# Side-chain changes in a nanobody against a TupA-like ATPgrasp

The nanobody covers a patch of the TupA-like ATPgrasp from Enterocloster clostridioformis where a loop runs into a short strand, flanked by helices and other loops. This surface offers a mix of nonpolar side chains, charged groups and exposed backbone. All complexes described here are models, and the outcomes are predicted from them rather than measured.

Target sequence: MSINKIANAIKKPRKILLYLSRPLESVGCFDWISDEHWIPIRYWLRMGKFPDLKNPYTYTEKLQWLKLHNRNPLYTKLVDKYEVKKFVESRIGAEYVITTLGIWDSFEDINFDSLPNQFVLKTTHDSGGIVICKDKSKFDMENARKVLSRSLKHNYYLRTGREWPYKNVKPRIMAEKYMEDTGTRELRDYKFFTFGGGGVQSIICCF

Starting nanobody: QVQLQESGGGLVQAGGSLRLSCAASGNISSIYNMGWYRQAPGKEREFVAAIYRNGYINYADSVKGRFTISRDNAKNTVYLQMNSLKPEDTAVYYCASDPGRYWGQGTQVTVSS

Backbone model:
Amino acid sequence: MSINKIANAIKKPRKILLYLSRPLESVGCFDWISDEHWIPIRYWLRMGKFPDLKNPYTYTEKLQWLKLHNRNPLYTKLVDKYEVKKFVESRIGAEYVITTLGIWDSFEDINFDSLPNQFVLKTTHDSGGIVICKDKSKFDMENARKVLSRSLKHNYYLRTGREWPYKNVKPRIMAEKYMEDTGTRELRDYKFFTFGGGGVQSIICCF
Amino acid sequence: QVQLQESGGGLVQAGGSLRLSCAASGNISSIYNMGWYRQAPGKEREFVAAIYRNGYINYADSVKGRFTISRDNAKNTVYLQMNSLKPEDTAVYYCASDPGRYWGQGTQVTVSS
């Protein structure tokens, strides 16, 4: 048996655990584990070593440290798709932000009568919950209910490695005006990483 | 908390006009739209018109071309100018604001033939 086969066999238990951990994490099997315990275990599964969270040195170690120690509540506002629009409006004016037609806690709360013929529904906390309506008379209500209700139940924070800004984003459904011009930009998150004090900063740039 | 106060309802003959007002008070900086809904006896409350913070306006098809919504930001007041009124416009008209969906007390509009 070659040295490479022995090395692969020794690594196989960790790689098997990594492979199994991803679907188990996605269904919530590790939700009960605190951030302080899960973040190092998750890092070990991916990197083969535990992070030094007392004196983080590598870029990836510093990112884990930030999840535990850089918990500015402003960041939660900036990653919420509804709240960030208010922030952008305050900086550059309401005419440059896509019109918010409504916001609701559940699909059943949506007042479709008040919506124009064209609109976009999206969840505020998750990237996967989006439904576009180009014609209300042809709108598939049951598909929209399934997509948006599934997204509302999806915990982005617990599924994406405990990135703290997402922990307290309130799951909501937002309606926006449909923009026919494909050159019109949605709001986007831009993140700059700073390493002098071990901080992660999110900067949002839209248009 | 947002408080909404409607005024301007009354009795009017078919073909006539009426202007409703809705004054907002409280946490008005949080409001992203204000609008009007109406409820006829025995019917569900229905959307009439809304005006949004950025100036976008949406009308129900049944009132488009007859009703005009407008806003006076200095008074935090939204108006509904109702022209060419029909008996089927008879209803209690409610002002509403979002988010949080706050309602006014309602004002009666009666259109006689």
């Amino acid at each position: 048996m070659s040295i490479n086969k022995i090395a692969n066999a020794i690594k196989k238990p960790r790689k098997i655990l990594l492979y199994l951990s991803r679907p188990l994490e996605s269904v919530g099997c590790f939700d009960w584990i605190s951030d302080e315990h899960w973040i190092p275990i998750r890092y070990w599964l991916r990197m083969g070593k535990f992070p030094d969270l007392k004196n983080p040195y590598t870029y990836t170690e510093k990112l884990q440290w930030l999840k535990l120690h850089n918990r500015n509540p402003l960041y939660t506002k900036l990653v919420d798709k509804y709240e960030v629009k208010k922030f952008v409006e305050s900086r550059i004016g309401a005419e440059y932000v896509i019109t918010t037609l409504g916001i609701w806690d559940s699909f059943e709360d949506i007042n479709f009568d008040s919506l124009p013929n064209q609109f976009v529904l999206k969840t505020t906390h998750d990237s996967g919950g989006i439904v576009i309506c180009k014609d209300k008379s042809k709108f598939d209500m049951e598909n929209a209910r399934k997509v948006l209700s599934r997204s509302l139940k999806h915990n982005y924070y617990l599924r994406t490695g405990r990135e703290w800004p997402y922990k307290n984003v309130k799951p909501r459904i937002m309606a926006e005006k449909y923009m026919e011009d494909t050159g019109t930009r949605e709001l986007r998150d831009y993140k700059f990483f700073t390493f002098g004090g071990g901080g992660v900063q999110s900067i949002i740039c839209c248009f | 908390q947002v408080q909404l106060q409607e005024s301007g309802g009354g009795l009017v003959q078919a073909g006539g006009s009426l202007r409703l007002s809705c004054a907002a008070s409280g946490n008005i900086s949080s409001i992203y739209n204000m609008g009007w809904y109406r409820q006829a006896p025995g019917k569900e409350r229905e959307f009439v018109a809304a005006i949004y913070r950025n100036g976008y306006i949406n009308y129900a098809d049944s009132v488009k071309g007859r009703f005009t919504i407008s806003r006076d930001n200095a008074k935090n007041t939204v108006y509904l100018q109702m022209n060419s009124l029909k008996p089927e416009d008879t209803a209690v008209y409610y002002c509403a604001s979002d988010p949080g969906r706050y309602w006014g007390q309602g004002t009666q509009v009666t259109v006689s033939s």

At the start, the binder's CDR1 loop meets the target's strand, CDR2 spreads around target Thr99 and Leu101, and framework residues Tyr37 and Phe47 reach target Asn111, Asp113 and Ser114. Numbering is sequential along each chain, with no antibody scheme applied. Each mutant is made from and compared with the working design, the best one so far.

## 1. Asn54Leu

What happens when leucine replaces the binder's Asn54 in CDR2?

Result: The mutant is predicted to bind worse. Asn54 rests against target Ala94 and Thr99 and hydrogen bonds to Thr99. Leucine is similar in size but cannot make that bond, a plausible cause, although the mutant has no reliable pose to inspect.

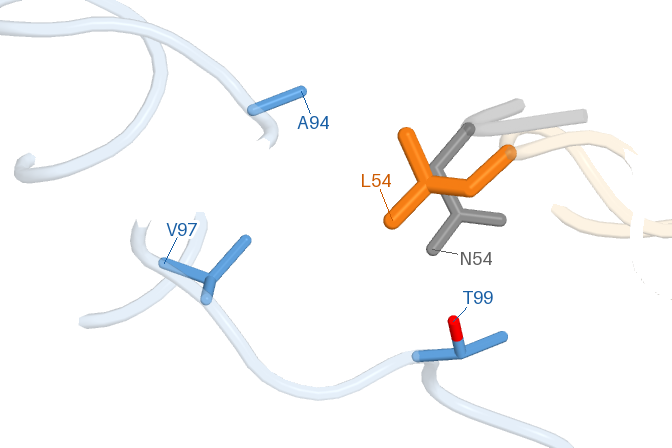
Asn54Leu near target Ala94, Val97 and Thr99, with the old side chain gray, the new one orange and target residues blue. Dashes in these pictures mark polar contacts in a single prediction; a bond that most other predictions lack is treated as absent in the text.

## 2. Arg101Trp

How does tryptophan fare in place of Arg101 in the binder's CDR3?

Result: The change is expected to hurt. Arg101 only grazes target Asn111, and the mutant's placement is uncertain, so the contacts do not explain the loss.

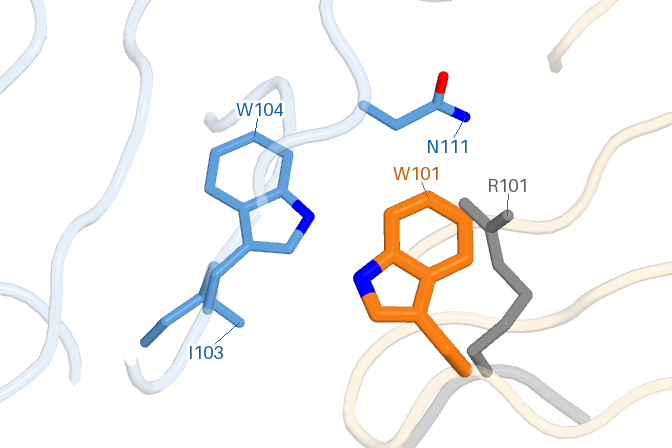
Arg101Trp beside target Ile103, Trp104 and Asn111.

## 3. Asn33Leu

What follows if the binder's Asn33, in CDR1, becomes leucine?

Result: This is computed to be unfavorable. Asn33 brushes target Leu101, but offering that residue a hydrophobic partner yields no dependable pose. There may be too little room for leucine.

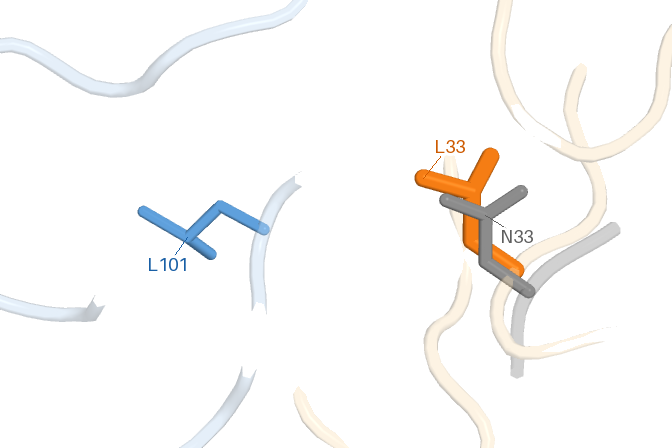
Asn33Leu next to target Leu101.

## 4. Tyr52Lys

What is the effect of lysine at the binder's Tyr52 in CDR2?

Result: The mutant ranks far worse. Tyr52 lies across target Thr99, Thr100 and Leu101. With lysine, the binder cannot be placed with confidence; a thin, charged chain probably substitutes poorly for a broad ring.

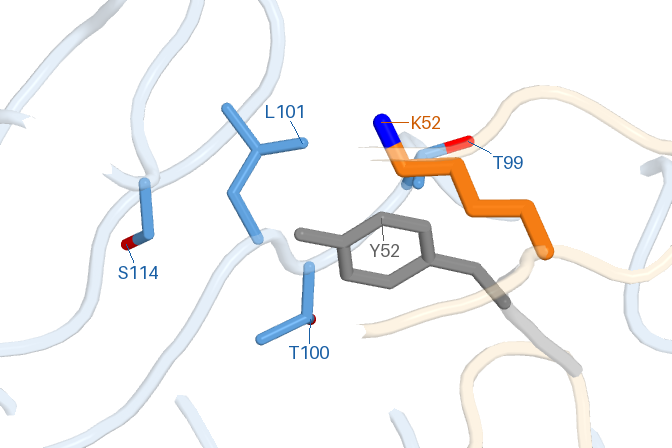
Tyr52Lys with target Thr99, Thr100, Leu101 and Ser114.

## 5. Asn58Arg

Does arginine at the binder's Asn58, also in CDR2, help or hurt?

Result: It is expected to reduce affinity sharply. Asn58 hydrogen bonds to the backbone of target Ser114 and nestles against Pro116. Arginine may be too long to do the same, though its own contacts are unresolved. The starting sequence remains the working design.

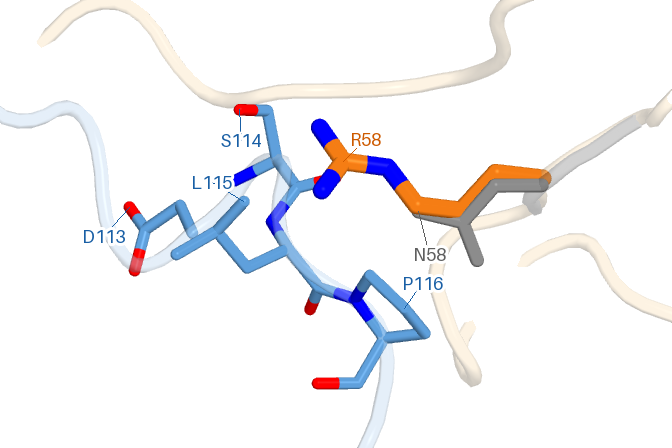
Asn58Arg, laid onto the earlier design's pose, near target Asp113, Ser114, Leu115 and Pro116.

## 6. Tyr32Phe

What comes of removing the hydroxyl from the binder's Tyr32 in CDR1?

Result: The mutant is predicted to bind better and becomes the working design. Tyrosine sits against target Tyr82, Gly102 and Ile103 and hydrogen bonds to the Ile103 backbone. Phenylalanine loses the bond, keeps the packing and also reaches target Thr100. Burying a hydroxyl means stripping away its water, and this bond may not repay that cost.

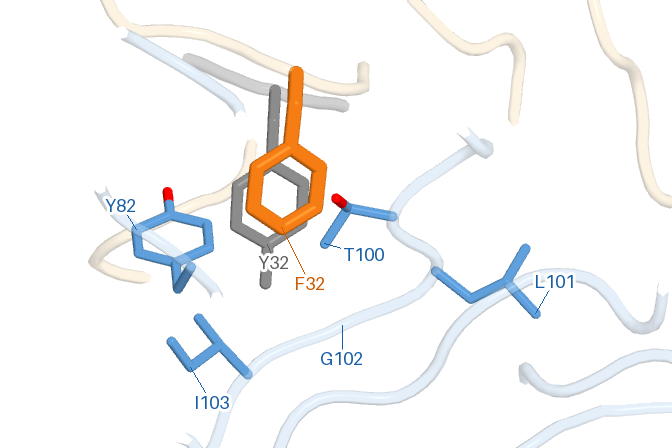
Tyr32Phe among target Tyr82, Thr100, Gly102 and Ile103.

## 7. Asn58Met

With Phe32 in place, how does methionine do at binder position 58?

Result: It is computed to be strongly unfavorable, and no trustworthy pose emerges. Methionine could in principle lean on target Pro116, but it lacks the amide that likely ties Asn58 to the target's Ser114 backbone.

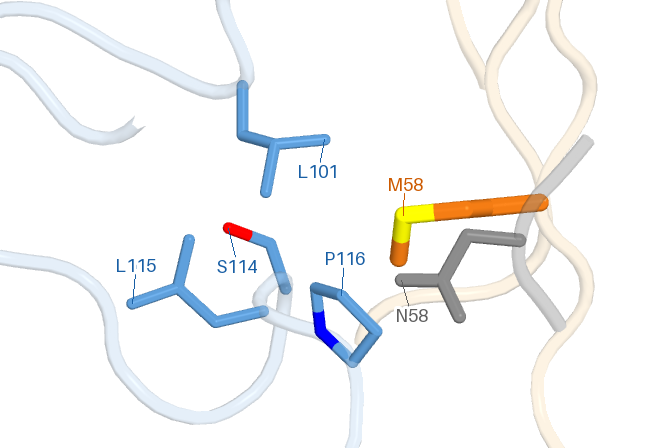
Asn58Met beside target Leu101, Ser114, Leu115 and Pro116.

## 8. Asn58Gly

What if the binder's Asn58 becomes glycine?

Result: The mutant is predicted to bind far worse. Its pose is uncertain, but glycine has no side chain to offer target Ser114 or Pro116. Excess bulk alone therefore seems unable to explain the losses at this position.

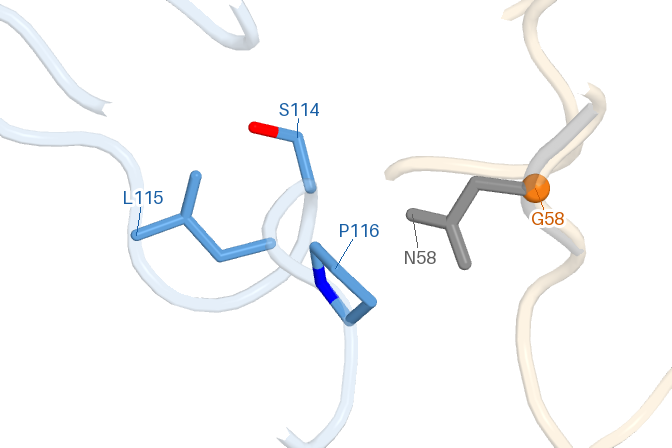
Asn58Gly, overlaid on the earlier design's pose, with target Ser114, Leu115 and Pro116.

## 9. Tyr52Arg

How does arginine compare with the binder's Tyr52?

Result: It ranks far worse, with no convincing placement on the target. Arginine has a flat tip, but that tip is charged and strongly hydrated, probably a poor match for the ring's seat on target Thr99 through Leu101.

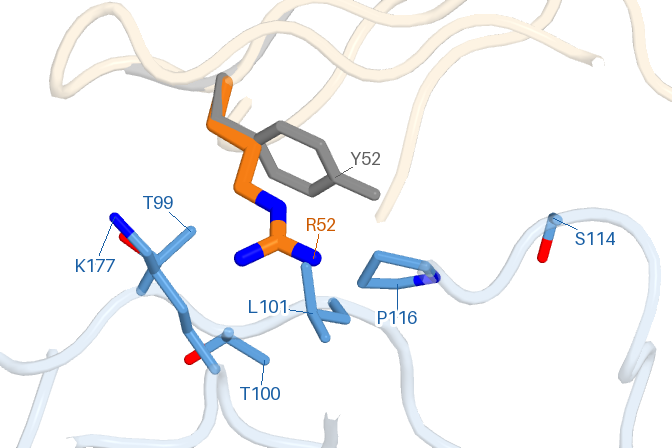
Tyr52Arg, laid onto the earlier design's pose, near target Thr99, Thr100, Leu101 and Lys177.

## 10. Arg53Tyr

What does tyrosine do in place of Arg53 in the binder's CDR2?

Result: The change is expected to hurt greatly. Arginine forms a salt bridge with target Glu89 and touches Ala94. Tyrosine lies against Glu89 and hydrogen bonds to it and to the target's Thr100 backbone, but neither it nor binder Asn54 retains contact with Ala94. The neutral bonds apparently cannot make up for the lost charge pairing and packing.

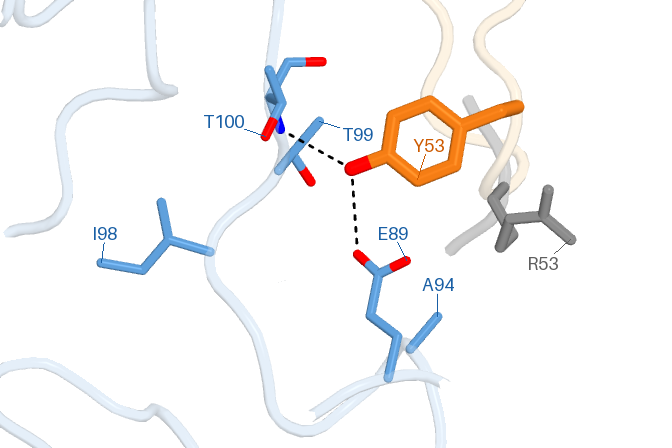
Arg53Tyr with target Glu89, Ala94 and Thr100.

## 11. Tyr56Ile

How does the binder respond to isoleucine at Tyr56 in CDR2?

Result: It is predicted to bind worse. Tyrosine spans target Thr99, Leu101 and Lys177, whereas isoleucine reaches only Lys177. Nearby, binder Tyr52 loses its packing against target Thr99 and Thr100, and binder Arg53 leaves target Ala94.

In exchange, binder Tyr52 and Asn58 gain hydrogen bonds to the target backbone at Ser114 and Asp113, respectively, and binder Asn54 settles against target Thr99. The lost packing seems to outweigh these gains.

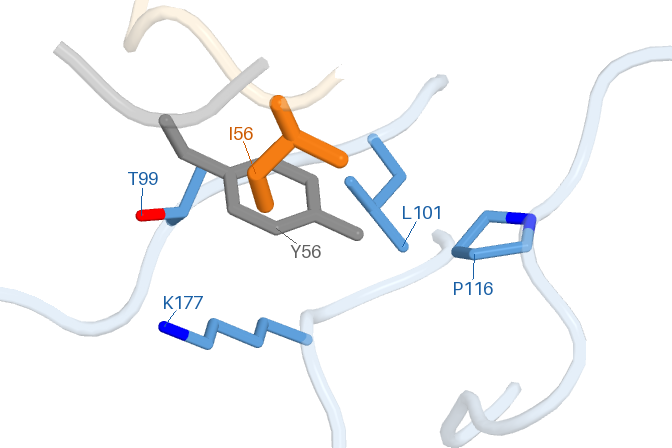
Tyr56Ile beside target Thr99, Leu101, Pro116 and Lys177.

## 12. Tyr52Ile

What happens with isoleucine at binder position 52?

Result: The change is expected to reduce affinity greatly, and the mutant lacks a reliable pose. Hydrophobicity alone appears insufficient, perhaps because a short, branched side chain cannot cover target Thr99 through Leu101 as tyrosine does.

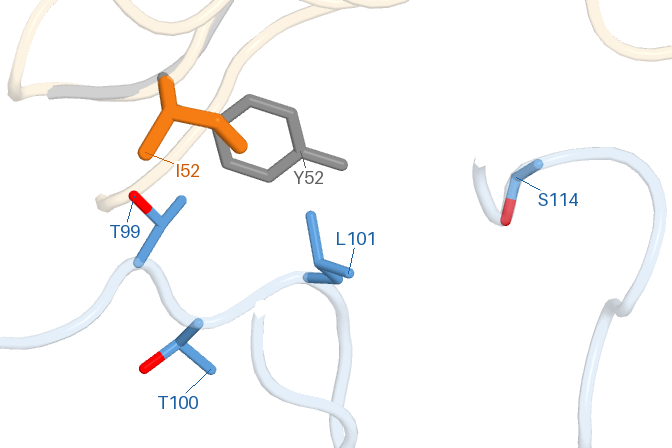
Tyr52Ile, overlaid on the earlier design's pose, with target Thr99, Thr100 and Leu101.

## 13. Asn54Gln

What is the effect of lengthening the binder's Asn54 to glutamine?

Result: It is expected to enhance affinity, and Gln54 joins Phe32 in the working design. Asparagine touches target Ala94 and hydrogen bonds to Thr99. Glutamine rests on both and bonds instead to the backbone of target Val97, while binder Tyr56 gains contact with target Pro116. Given the loss with leucine, the site seems to favor an amide, preferably with extra reach.

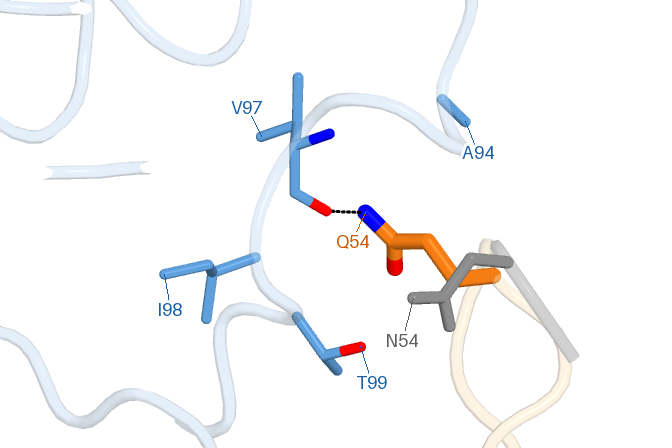
Asn54Gln near target Ala94, Val97, Ile98 and Thr99.

## 14. Tyr52His

How does another aromatic residue, histidine, fare at the binder's Tyr52?

Result: The mutant ranks far worse and cannot be confidently positioned. In the working design, Tyr52 now hydrogen bonds to the backbone of target Leu101 besides covering Thr99 through Leu101. Histidine's smaller, more polar ring probably cannot fill the same space.

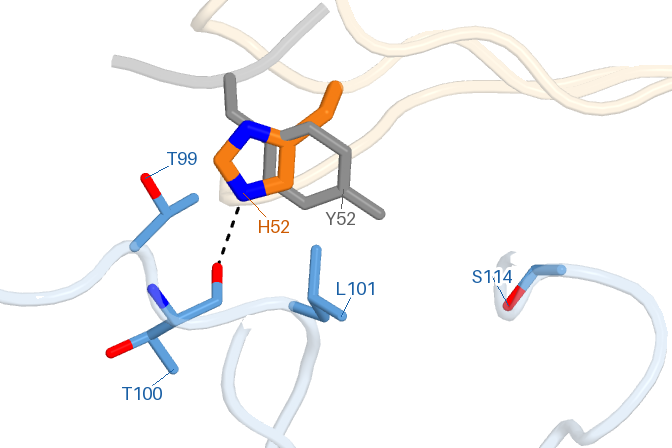
Tyr52His with target Thr99, Thr100, Leu101 and Ser114.

## 15. Tyr52Ala

What if alanine takes the place of the binder's Tyr52?

Result: This is computed to be highly unfavorable. The new contacts are unknown, but a methyl group would presumably leave most of the ring's footprint on target Thr99 through Leu101 empty.

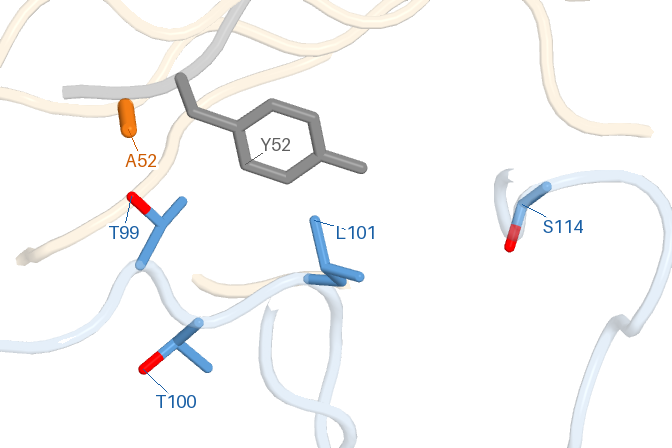
Tyr52Ala beside target Thr99, Thr100, Leu101 and Ser114.

## 16. Asn58Met

How does methionine at position 58 fare now that the binder carries Gln54?

Result: The mutant is again predicted to bind far worse, without a dependable pose. Asn58 still bonds to the target's Ser114 backbone and touches Pro116, and Gln54 apparently does not relieve the need for that fit.

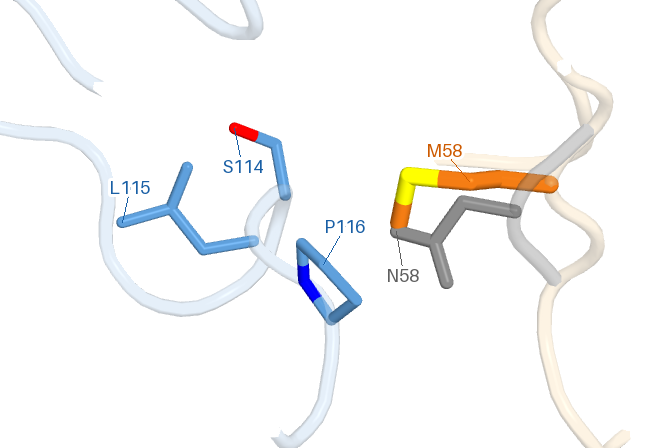
Asn58Met near target Ser114, Leu115 and Pro116.

## 17. Asn33Ser

What follows when serine replaces the binder's Asn33 in CDR1?

Result: The change is expected to help and is kept. Asparagine only skims target Leu101, and serine makes no lasting target contact, so the gains lie elsewhere. Binder Phe32 now reaches target Leu101, binder Phe47 forms a backbone hydrogen bond with target Asp113, and binder Arg53 presses against target Glu89. A smaller residue may let the surfaces settle together, which would also fit the loss with leucine.

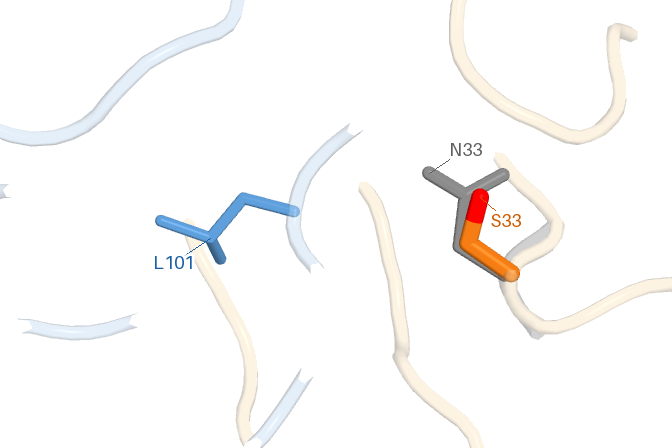
Asn33Ser next to target Leu101.

## What this target wants from a binder

The best design carries Tyr32Phe, Asn33Ser and Asn54Gln. It ranks far better than the start, and its interface is predicted with moderate confidence.

Final nanobody: QVQLQESGGGLVQAGGSLRLSCAASGNISSIFSMGWYRQAPGKEREFVAAIYRQGYINYADSVKGRFTISRDNAKNTVYLQMNSLKPEDTAVYYCASDPGRYWGQGTQVTVSS

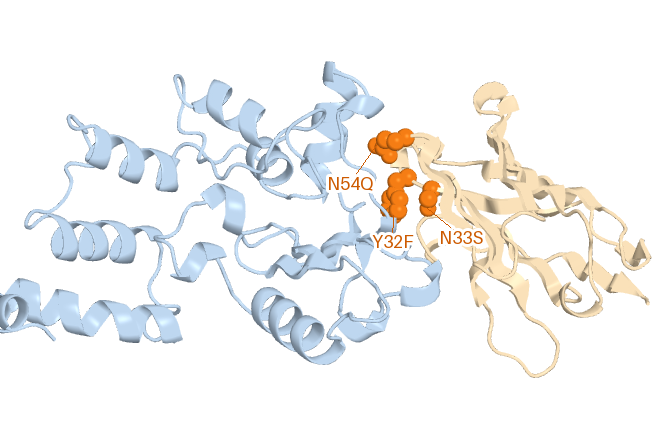
The whole final complex, with the target pale blue, the binder pale orange and the side chains changed by Tyr32Phe, Asn33Ser and Asn54Gln as orange spheres.

The predictions favor large aromatic rings over the target's stretch from Thr99 to Ile103: phenylalanine at binder position 32 and tyrosines at 52 and 56. Around them, they favor well-matched polar residues, with binder Arg53 pairing with target Glu89 and binder Asn58 bonding to the target's Ser114 backbone. Glutamine is preferred at binder position 54, where its packing against target Ala94 and Thr99 persists in the final model, although its bond to Val97 does not. A small serine suits position 33. Binder Tyr37, Phe47 and Pro99 also contact the target, but no mutant tests them.

The predictions argue most strongly against replacing the binder's Tyr52 or Asn58, or trading the Arg53 salt bridge for tyrosine's hydrogen bonds. They also disfavor leucine at binder positions 33 and 54, isoleucine at 56 and tryptophan at 101.